Engineer: The target is a bacterial SDR family NAD(P)-dependent oxidoreductase: MTDFQGRTILVTGGSGGIGGATVRHLRAVNADVIAAGRSREALDAIAKETGCRTVVFDLASEEEIRTALQDVDLWGVVNCGGFGGE

The starting design is a 91-residue minibinder: MTKEERKKLKKNILIKALKAFAKTGLAFAIDLSDDDIIRVFIYNDDGEIVAEIALPVKEEYDLLNEEDYIKLFKKAVKEGYDGPAVVISDN

A model of the two together, with the target as the first chain:
Amino acid sequence: MTDFQGRTILVTGGSGGIGGATVRHLRAVNADVIAAGRSREALDAIAKETGCRTVVFDLASEEEIRTALQDVDLWGVVNCGGFGGE
Amino acid sequence: MTKEERKKLKKNILIKALKAFAKTGLAFAIDLSDDDIIRVFIYNDDGEIVAEIALPVKEEYDLLNEEDYIKLFKKAVKEGYDGPAVVISDN
């Protein structure tokens, strides 16, 4: 098992399939995941499924990003972009 | 610089880069495990890593604006650079 325990990873860029798959994968290897997006409903669903933390913020807003990350020490970020189903 | 000051500077650089790079629409991953450098791995539409950007945790990189970061990201992708990229302070 890769040692992600105690490591916090922010997943941005989608309430969609790739973002959700990324969260599921990281939770399966015991990463401490914060799933970020615009849809509270999509975030609540993935949190219920995986036990991840969630935050709603707009990546276009520096202030919202700063507030969301204020008290968090991130080990990494994964942005799922317009990568879509690829 | 103190440990707290370095963490704040790193976070400032991270936020600027994240906001700017997200506008490109491409997927990327950021490695924050090193206190002194932020490494960004950029993926093409096929899911392959096509570039890496290295952002030293230094005040000069906190001075770059969003357009500077977008240019850096797009240049790295266009040129197919596969290694540490210098954040361009004069681009």
């Amino acid at each position: 098992m890769t040692d992600f325990q105690g490591r916090t990873i922010l997943v941005t860029g989608g309430s969609g399939g790739i973002g959700g798959a990324t969260v599921r994968h990281l939770r399966a290897v015991n990463a401490d995941v914060i799933a970020a997006g615009r849809s509270r409903e999509a975030l609540d669903a993935i949190a219920k499924e995986t036990g991840c933390r969630t935050v709603v913020f707009d990546l276009a807003s520096e202030e919202e990003i700063r507030t969301a990350l204020q008290d968090v020490d991130l080990w990494g970020v994964v942005n799922c972009g317009g990568f879509g189903g690829e | 610089m103190t440990k707290e000051e370095r963490k704040k500077l790193k976070k400032n650089i991270l936020i600027k880069a994240l906001k700017a790079f997200a506008k490109t629409g491409l997927a990327f991953a950021i490695d924050l495990s090193d206190d002194d450098i932020i490494r960004v791995f950029i993926y093409n539409d096929d899911g392959e890593i096509v570039a890496e950007i290295a952002l030293p945790v230094k005040e000069e990189y906190d001075l770059l604006n969003e357009e500077d970061y977008i240019k850096l990201f797009k240049k790295a992708v266009k040129e197919g650079y596969d290694g540490p990229a210098v954040v361009i302070s004069d681009n």

How does it sit?

Analyst: The binder's first helix lies against the target's L59 to Q70, while its first strand and adjoining loops pair with target W75, V77 and N79 through backbone hydrogen bonds. Every structure and effect here comes from comparing computed models, with nothing measured. Mutations are always in the binder, and the residues they touch are the target's.

Engineer: What does L18→S/L32→N do? L18 rests on target L59, and L32 covers L74, W75 and G76.

Analyst: Predicted affinity falls sharply, and no reliable binding arrangement emerges. Putting polar groups in place of two leucines probably removes needed hydrophobic contact.

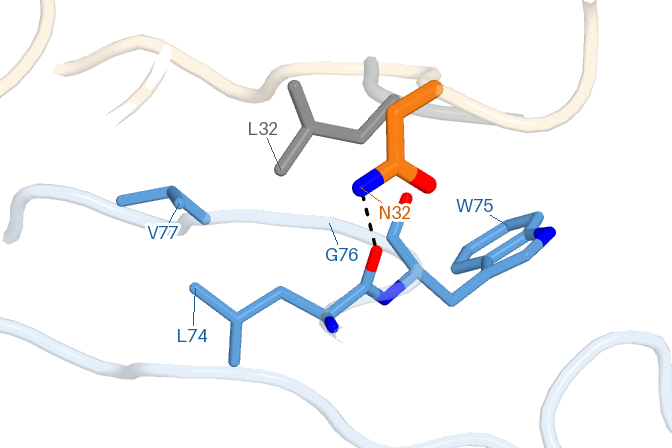
L32→N beside target L74 to V77, with the old side chain gray, the new one orange and target residues blue. These views use one predicted model apiece and draw its polar contacts as dashes; the description keeps to bonds found in a majority of the models.

Engineer: And K7→Y/A29→P? K7 grazes target D73, and A29 grazes V77 and V78.

Analyst: That is predicted to destabilize the complex greatly. Y7 hydrogen-bonds to the V72 backbone, but binder G25 loses its bond to G82. Proline, lacking an amide hydrogen, may disturb the binder's strand.

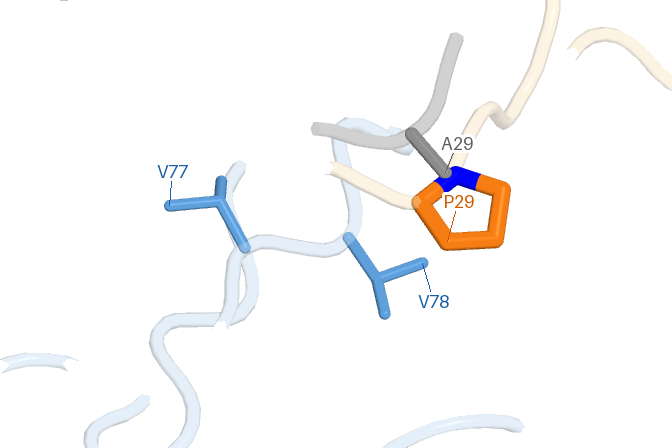
A29→P beside target V77 and V78.

Engineer: What about A27→P/D62→Y? A27 touches target C80, while binder D62 has no lasting contact.

Analyst: Predicted affinity holds about level, so neither is kept. P27 touches C80 and G81, and Y62 makes no steady contact. This loop seems to tolerate proline.

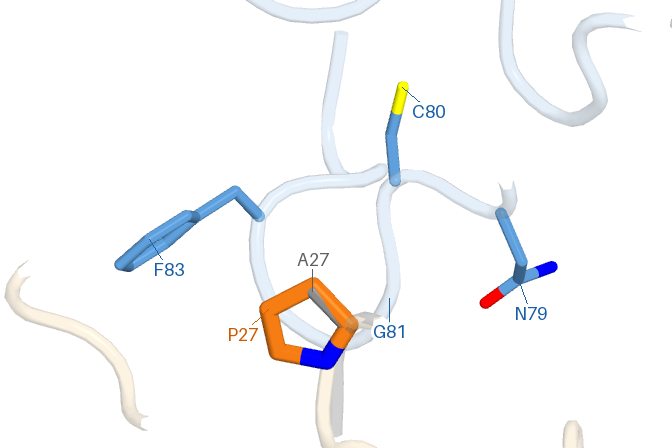
A27→P beside target N79, C80, G81 and F83.

Engineer: Take A27→Q/A29→F, replacing the alanines by target C80 and by V77 and V78.

Analyst: Predicted affinity rises, and this becomes the running best. Q27 reaches target I18 as well as C80, and F29 lies across W75 to V78. The ring plausibly buries surface that alanine leaves open, though either mutation could contribute.

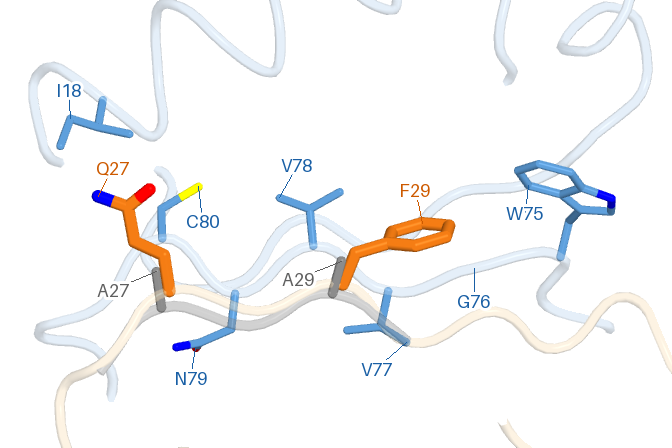
A27→Q/A29→F with target I18 and W75 to C80.

Engineer: On that background, N12→D/F28→P/L32→Y? N12 hydrogen-bonds to target R66, F28 lies on N79, and L32 on L74 to G76.

Analyst: Predicted affinity decreases steeply. D12 forms a salt bridge with R66, but Y32 packs only against L74, and binder L18 leaves L59. Poorer packing and a proline in the strand may outweigh the charge pair.

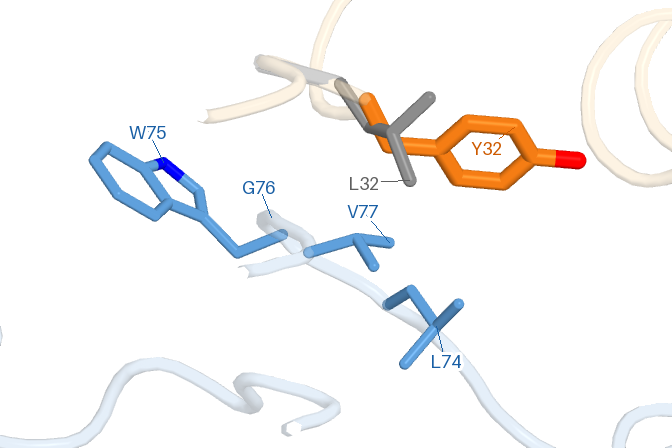
L32→Y beside target L74 to V77.

Engineer: How about L14→I/I15→L/L18→I? L14 skims target L74 and V77, I15 meets E62, I65 and R66, and L18 meets L59 and V77.

Analyst: There is a large fall in predicted affinity. I14 has no stable contact, L15 loses E62, and binder I18 loses L59. These swaps only move a branch point, so shape seems to matter beyond hydrophobicity.

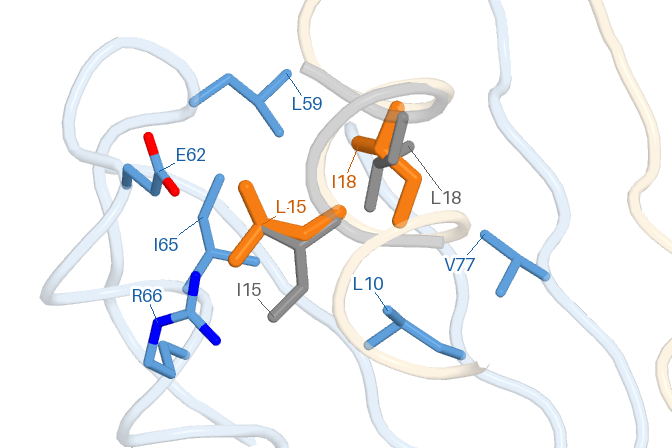
I15→L/L18→I with target L10, L59, E62, I65, R66 and V77.

Engineer: And K19→Q/Q27→P/K78→S? K19 touches target A60 and E62, Q27 touches I18 and C80, and K78 has no regular partner.

Analyst: Predicted affinity is essentially unchanged, and the running best stands. Q19 hydrogen-bonds to the L59 and A60 backbone, P27 trades target I18 for G81, and S78 stays unengaged. Gains and losses may cancel.

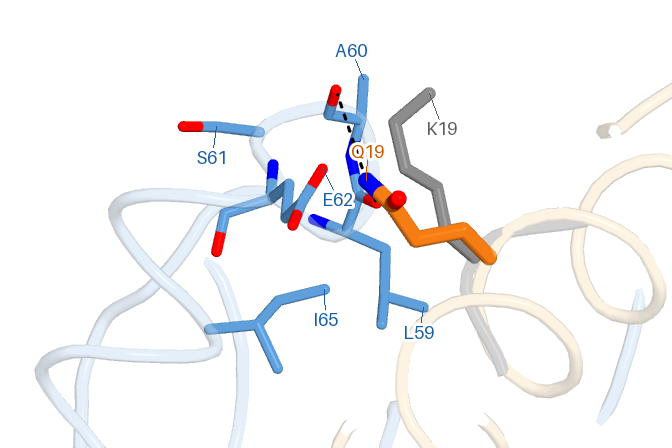
K19→Q beside target L59 to E62 and I65.

Engineer: What comes of G25→A/F28→W/L32→M? G25 brushes target G81, F28 sits on N79, and L32 spans L74 to G76.

Analyst: The set is predicted to destabilize the complex. A25 only skims G81 and G82, and W28 adds V77, but M32 packs against W75 alone. Flexible methionine may fill this site less well than leucine.

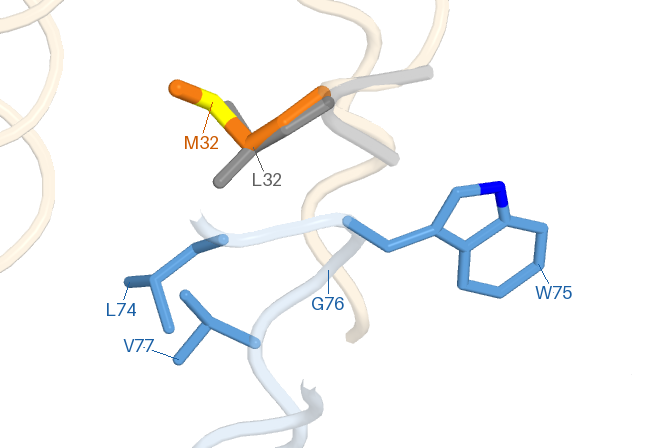
L32→M beside target L74 to V77.

Engineer: Consider L18→M/F28→Y, where L18 contacts target L59 and V77, and F28 contacts N79.

Analyst: Predicted affinity decreases. Y28 adds V77, but binder I30 stops packing there, and M18 merely brushes its neighbours, including L59. Looser packing is a likely cause.

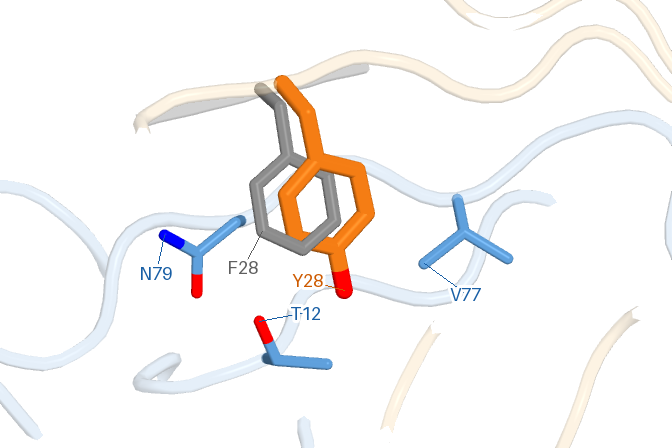
F28→Y beside target T12, V77 and N79.

Engineer: What about K11→L/L14→Y/K19→M? K11 hydrogen-bonds to the target's L69 and Q70 backbone, L14 skims L74 and V77, and K19 touches A60 and E62.

Analyst: Together they are predicted to stabilize the complex, giving a new running best. L11 rests on L69 and Q70, Y14 on L74, and M19 on A60, S61, E62 and I65. Nonpolar surface probably suits this face, being cheaper to bury than lysine's charge, though no mutation is isolated.

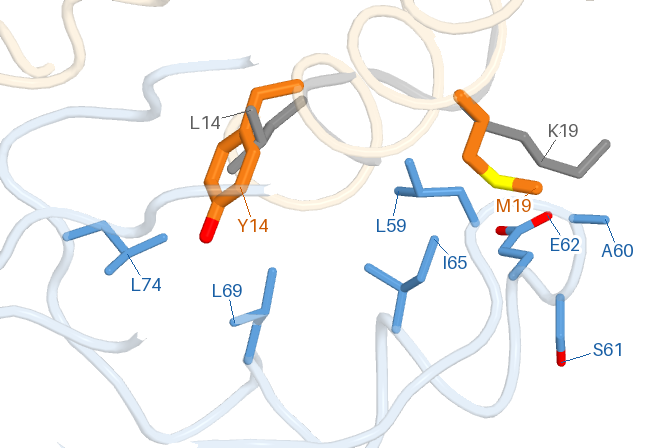
K19→M/L14→Y with target L59 to E62, I65, L69 and L74.

Engineer: From there, F28→Y/D31→P? F28 lies on target N79, and D31 grazes W75.

Analyst: Predicted affinity falls. Y28 hydrogen-bonds to T12, but binder L18 loses T12 and L59, and P31 makes only slight contact. The hydroxyl may displace helix packing, or proline may strain the strand.

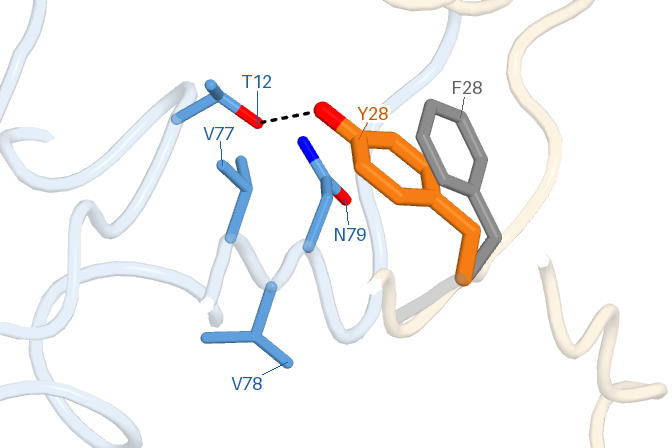
F28→Y beside target T12 and V77 to N79.

Engineer: And F28→R/F29→Y/L32→M? The old residues cover, in order, target N79, W75 to V78, and L74 to G76.

Analyst: This is predicted to destabilize the complex severely. R28 keeps N79, but Y29 loses W75 and M32 loses L74. Reduced hydrophobic cover and a charge at the interface could both be costly.

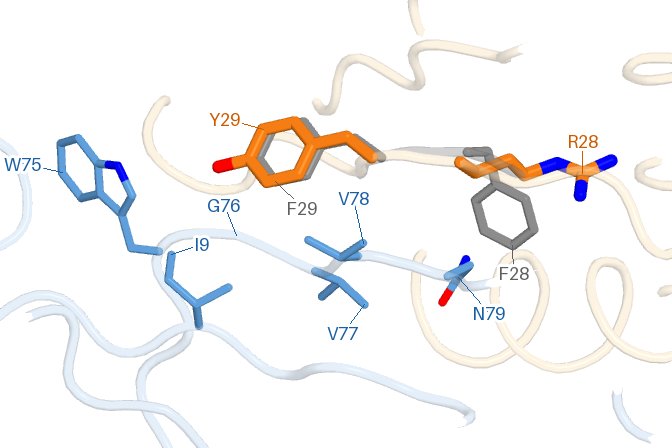
F29→Y/F28→R with target I9 and W75 to N79.

Engineer: How does L11→F/F28→M fare? L11 touches target L69 and Q70, and F28 touches N79.

Analyst: Predicted affinity falls a long way. F11 adds R66, but M28 keeps only its backbone bond to N79, and binder M19 loses A60 and S61. The missing ring at 28 may matter, or the bulk at 11 may shift the helix.

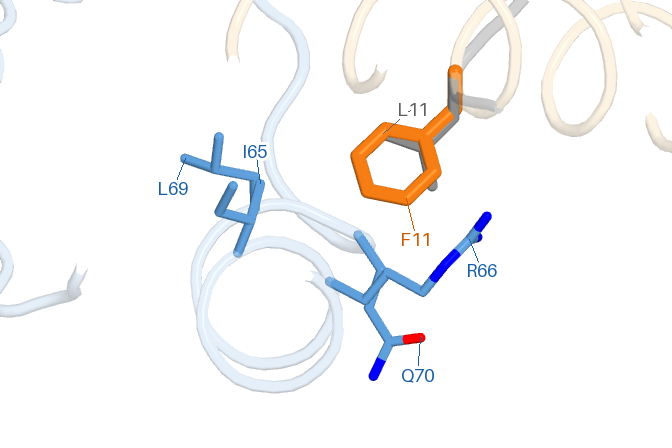
L11→F beside target I65, R66, L69 and Q70.

Engineer: What of Q27→P/F29→A/L32→I? Q27 meets target C80, F29 meets W75 to V78, and L32 meets L74 to G76.

Analyst: Predicted affinity decreases drastically, with no trustworthy placement of the binder. Since P27 appears tolerated elsewhere, suspicion falls on losing the ring at 29 and reshaping 32.

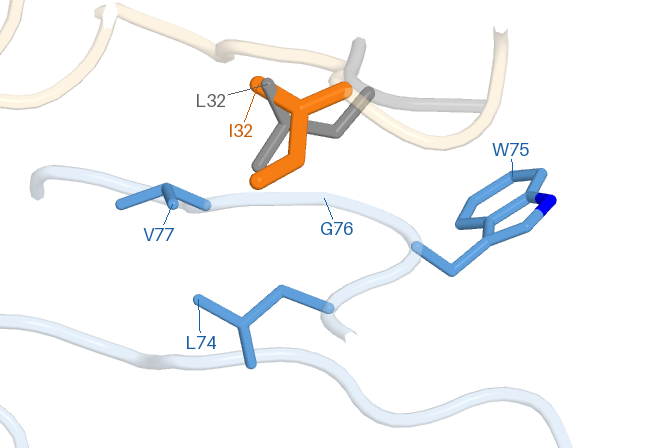
L32→I laid onto the earlier design's pose, beside target L74 to V77.

Engineer: And A22→L/I30→V/D45→E? A22 skims target L59 and N79, I30 lies on V77, and D45 has no steady contact.

Analyst: Predicted affinity decreases here. V30 keeps V77, and E45 stays unengaged. L22 reaches T12, L59, N79 and F83, but binder L18 loses T12 and L59, suggesting that the two leucines compete for space.

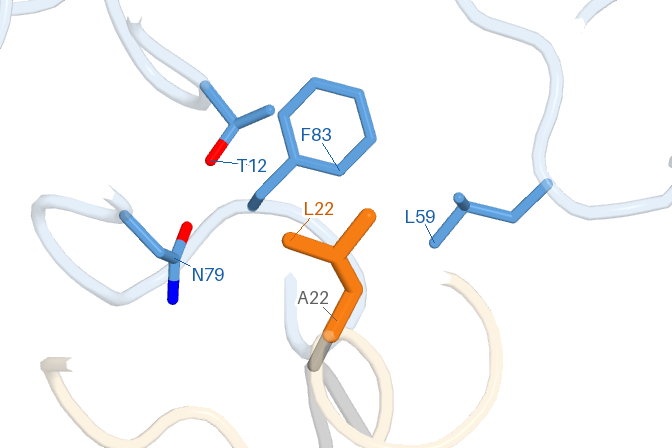
A22→L beside target T12, L59, N79 and F83.

Engineer: What about F21→Y/D45→E? Neither residue touches the target consistently.

Analyst: Predicted affinity increases, making this the running best. Neither new residue makes steady contact either, so the contacts leave the gain unexplained.

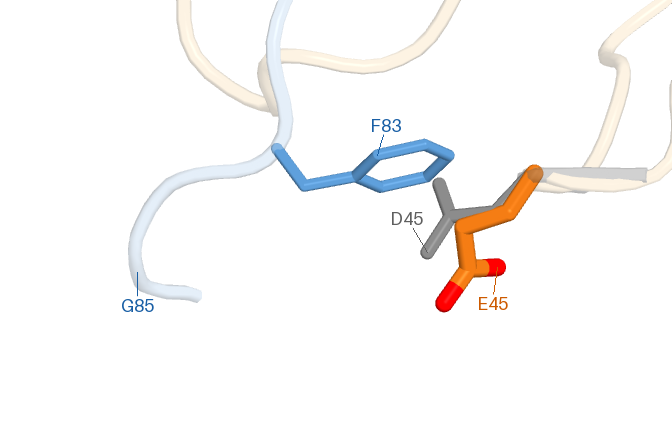
D45→E with target F83 and G85.

Engineer: With those kept, I30→Y/L32→V? I30 rests on target V77, and L32 on L74 to G76.

Analyst: The pair is predicted to destabilize the complex heavily. The backbone bonds survive and Y30 still meets V77, but V32 loses G76, and binder I88 comes off F4 and V78. Enlarging one side chain while shortening the other may tilt the binder.

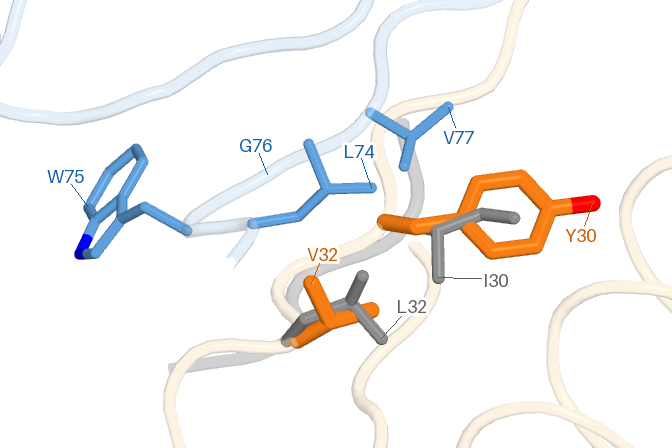
L32→V/I30→Y beside target L74 to V77.

Engineer: And L26→A/F28→L/L32→M? L26 brushes target N79 and G81, F28 lies on N79, and L32 on L74 to G76.

Analyst: Predicted affinity falls markedly. L28 retains N79, but A26 loses touch, M32 packs only against L74, and binder I88 again leaves F4 and V78. Backbone pairing alone seems unable to make up for thinner packing.

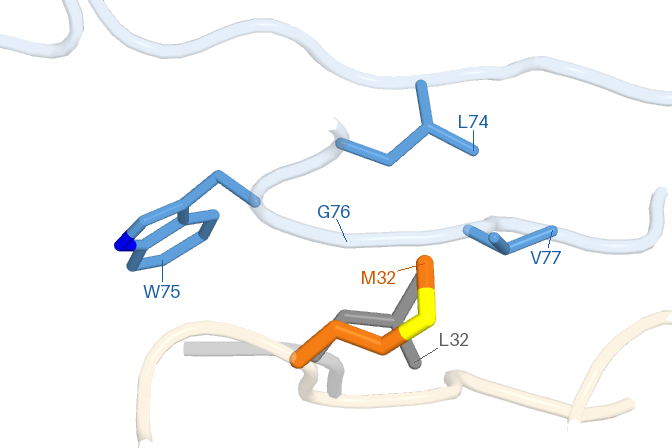
L32→M beside target L74 to V77.

Engineer: What does I15→L/M19→K do? I15 contacts target I65 and R66, and M19 contacts A60, E62 and I65.

Analyst: It is predicted to destabilize the complex. K19 forms a salt bridge with E62 but gives up methionine's packing, L15 makes only glancing contacts, and binder L11 loses L69. The charge pair apparently cannot repay those losses.

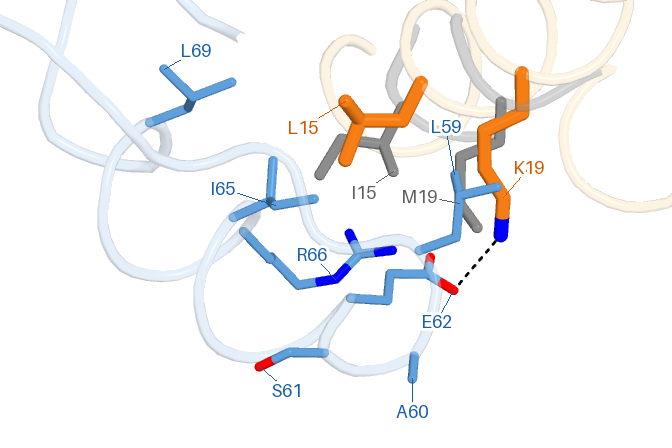
M19→K/I15→L with target L59 to E62, I65, R66 and L69.

Engineer: Which design is best overall?

Analyst: The one carrying K11→L/L14→Y/K19→M/F21→Y/A27→Q/A29→F/D45→E. Its modelled interface is confident, and its predicted affinity is far above the start's. Its sequence is: MTKEERKKLKLNIYIKALMAYAKTGLQFFIDLSDDDIIRVFIYNEDGEIVAEIALPVKEEYDLLNEEDYIKLFKKAVKEGYDGPAVVISDN

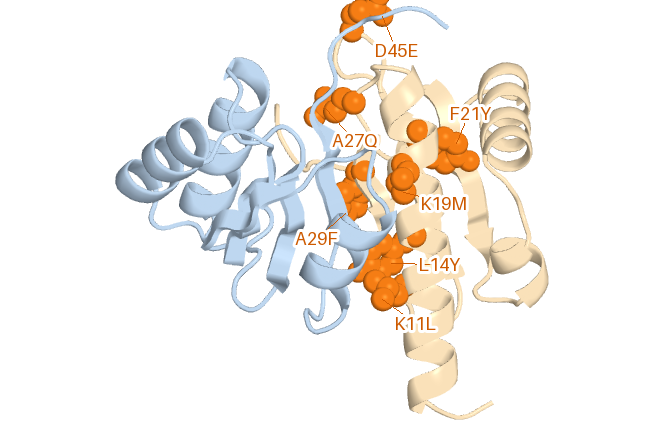
The final complex, with the target pale blue, the binder pale orange and side chains that differ from the start as orange spheres.

Engineer: So what does this target want from a binder?

Analyst: The predictions favor a closely fitted, largely nonpolar helix face: binder L11 on target L69 and Q70, Y14 on L74, I15 on I65 and R66, L18 on T12 and L59, and M19 on A60, E62 and I65. Binder N12 adds a hydrogen bond to R66.

They also favor backbone pairing from binder F28, I30 and L32 to target N79, V77 and W75, backed by hydrophobic side chains, with F29's ring across W75 to V78 and binder I88 on F4 and V78. Position 27 looks tolerant.

The models argue against proline in that strand, bulk at 22, and trading packing for a salt bridge. Every design that replaces binder I15, L18, F28, I30 or L32 has lower predicted affinity, even with similar side chains, though those mutations always come with others and individual blame remains an inference.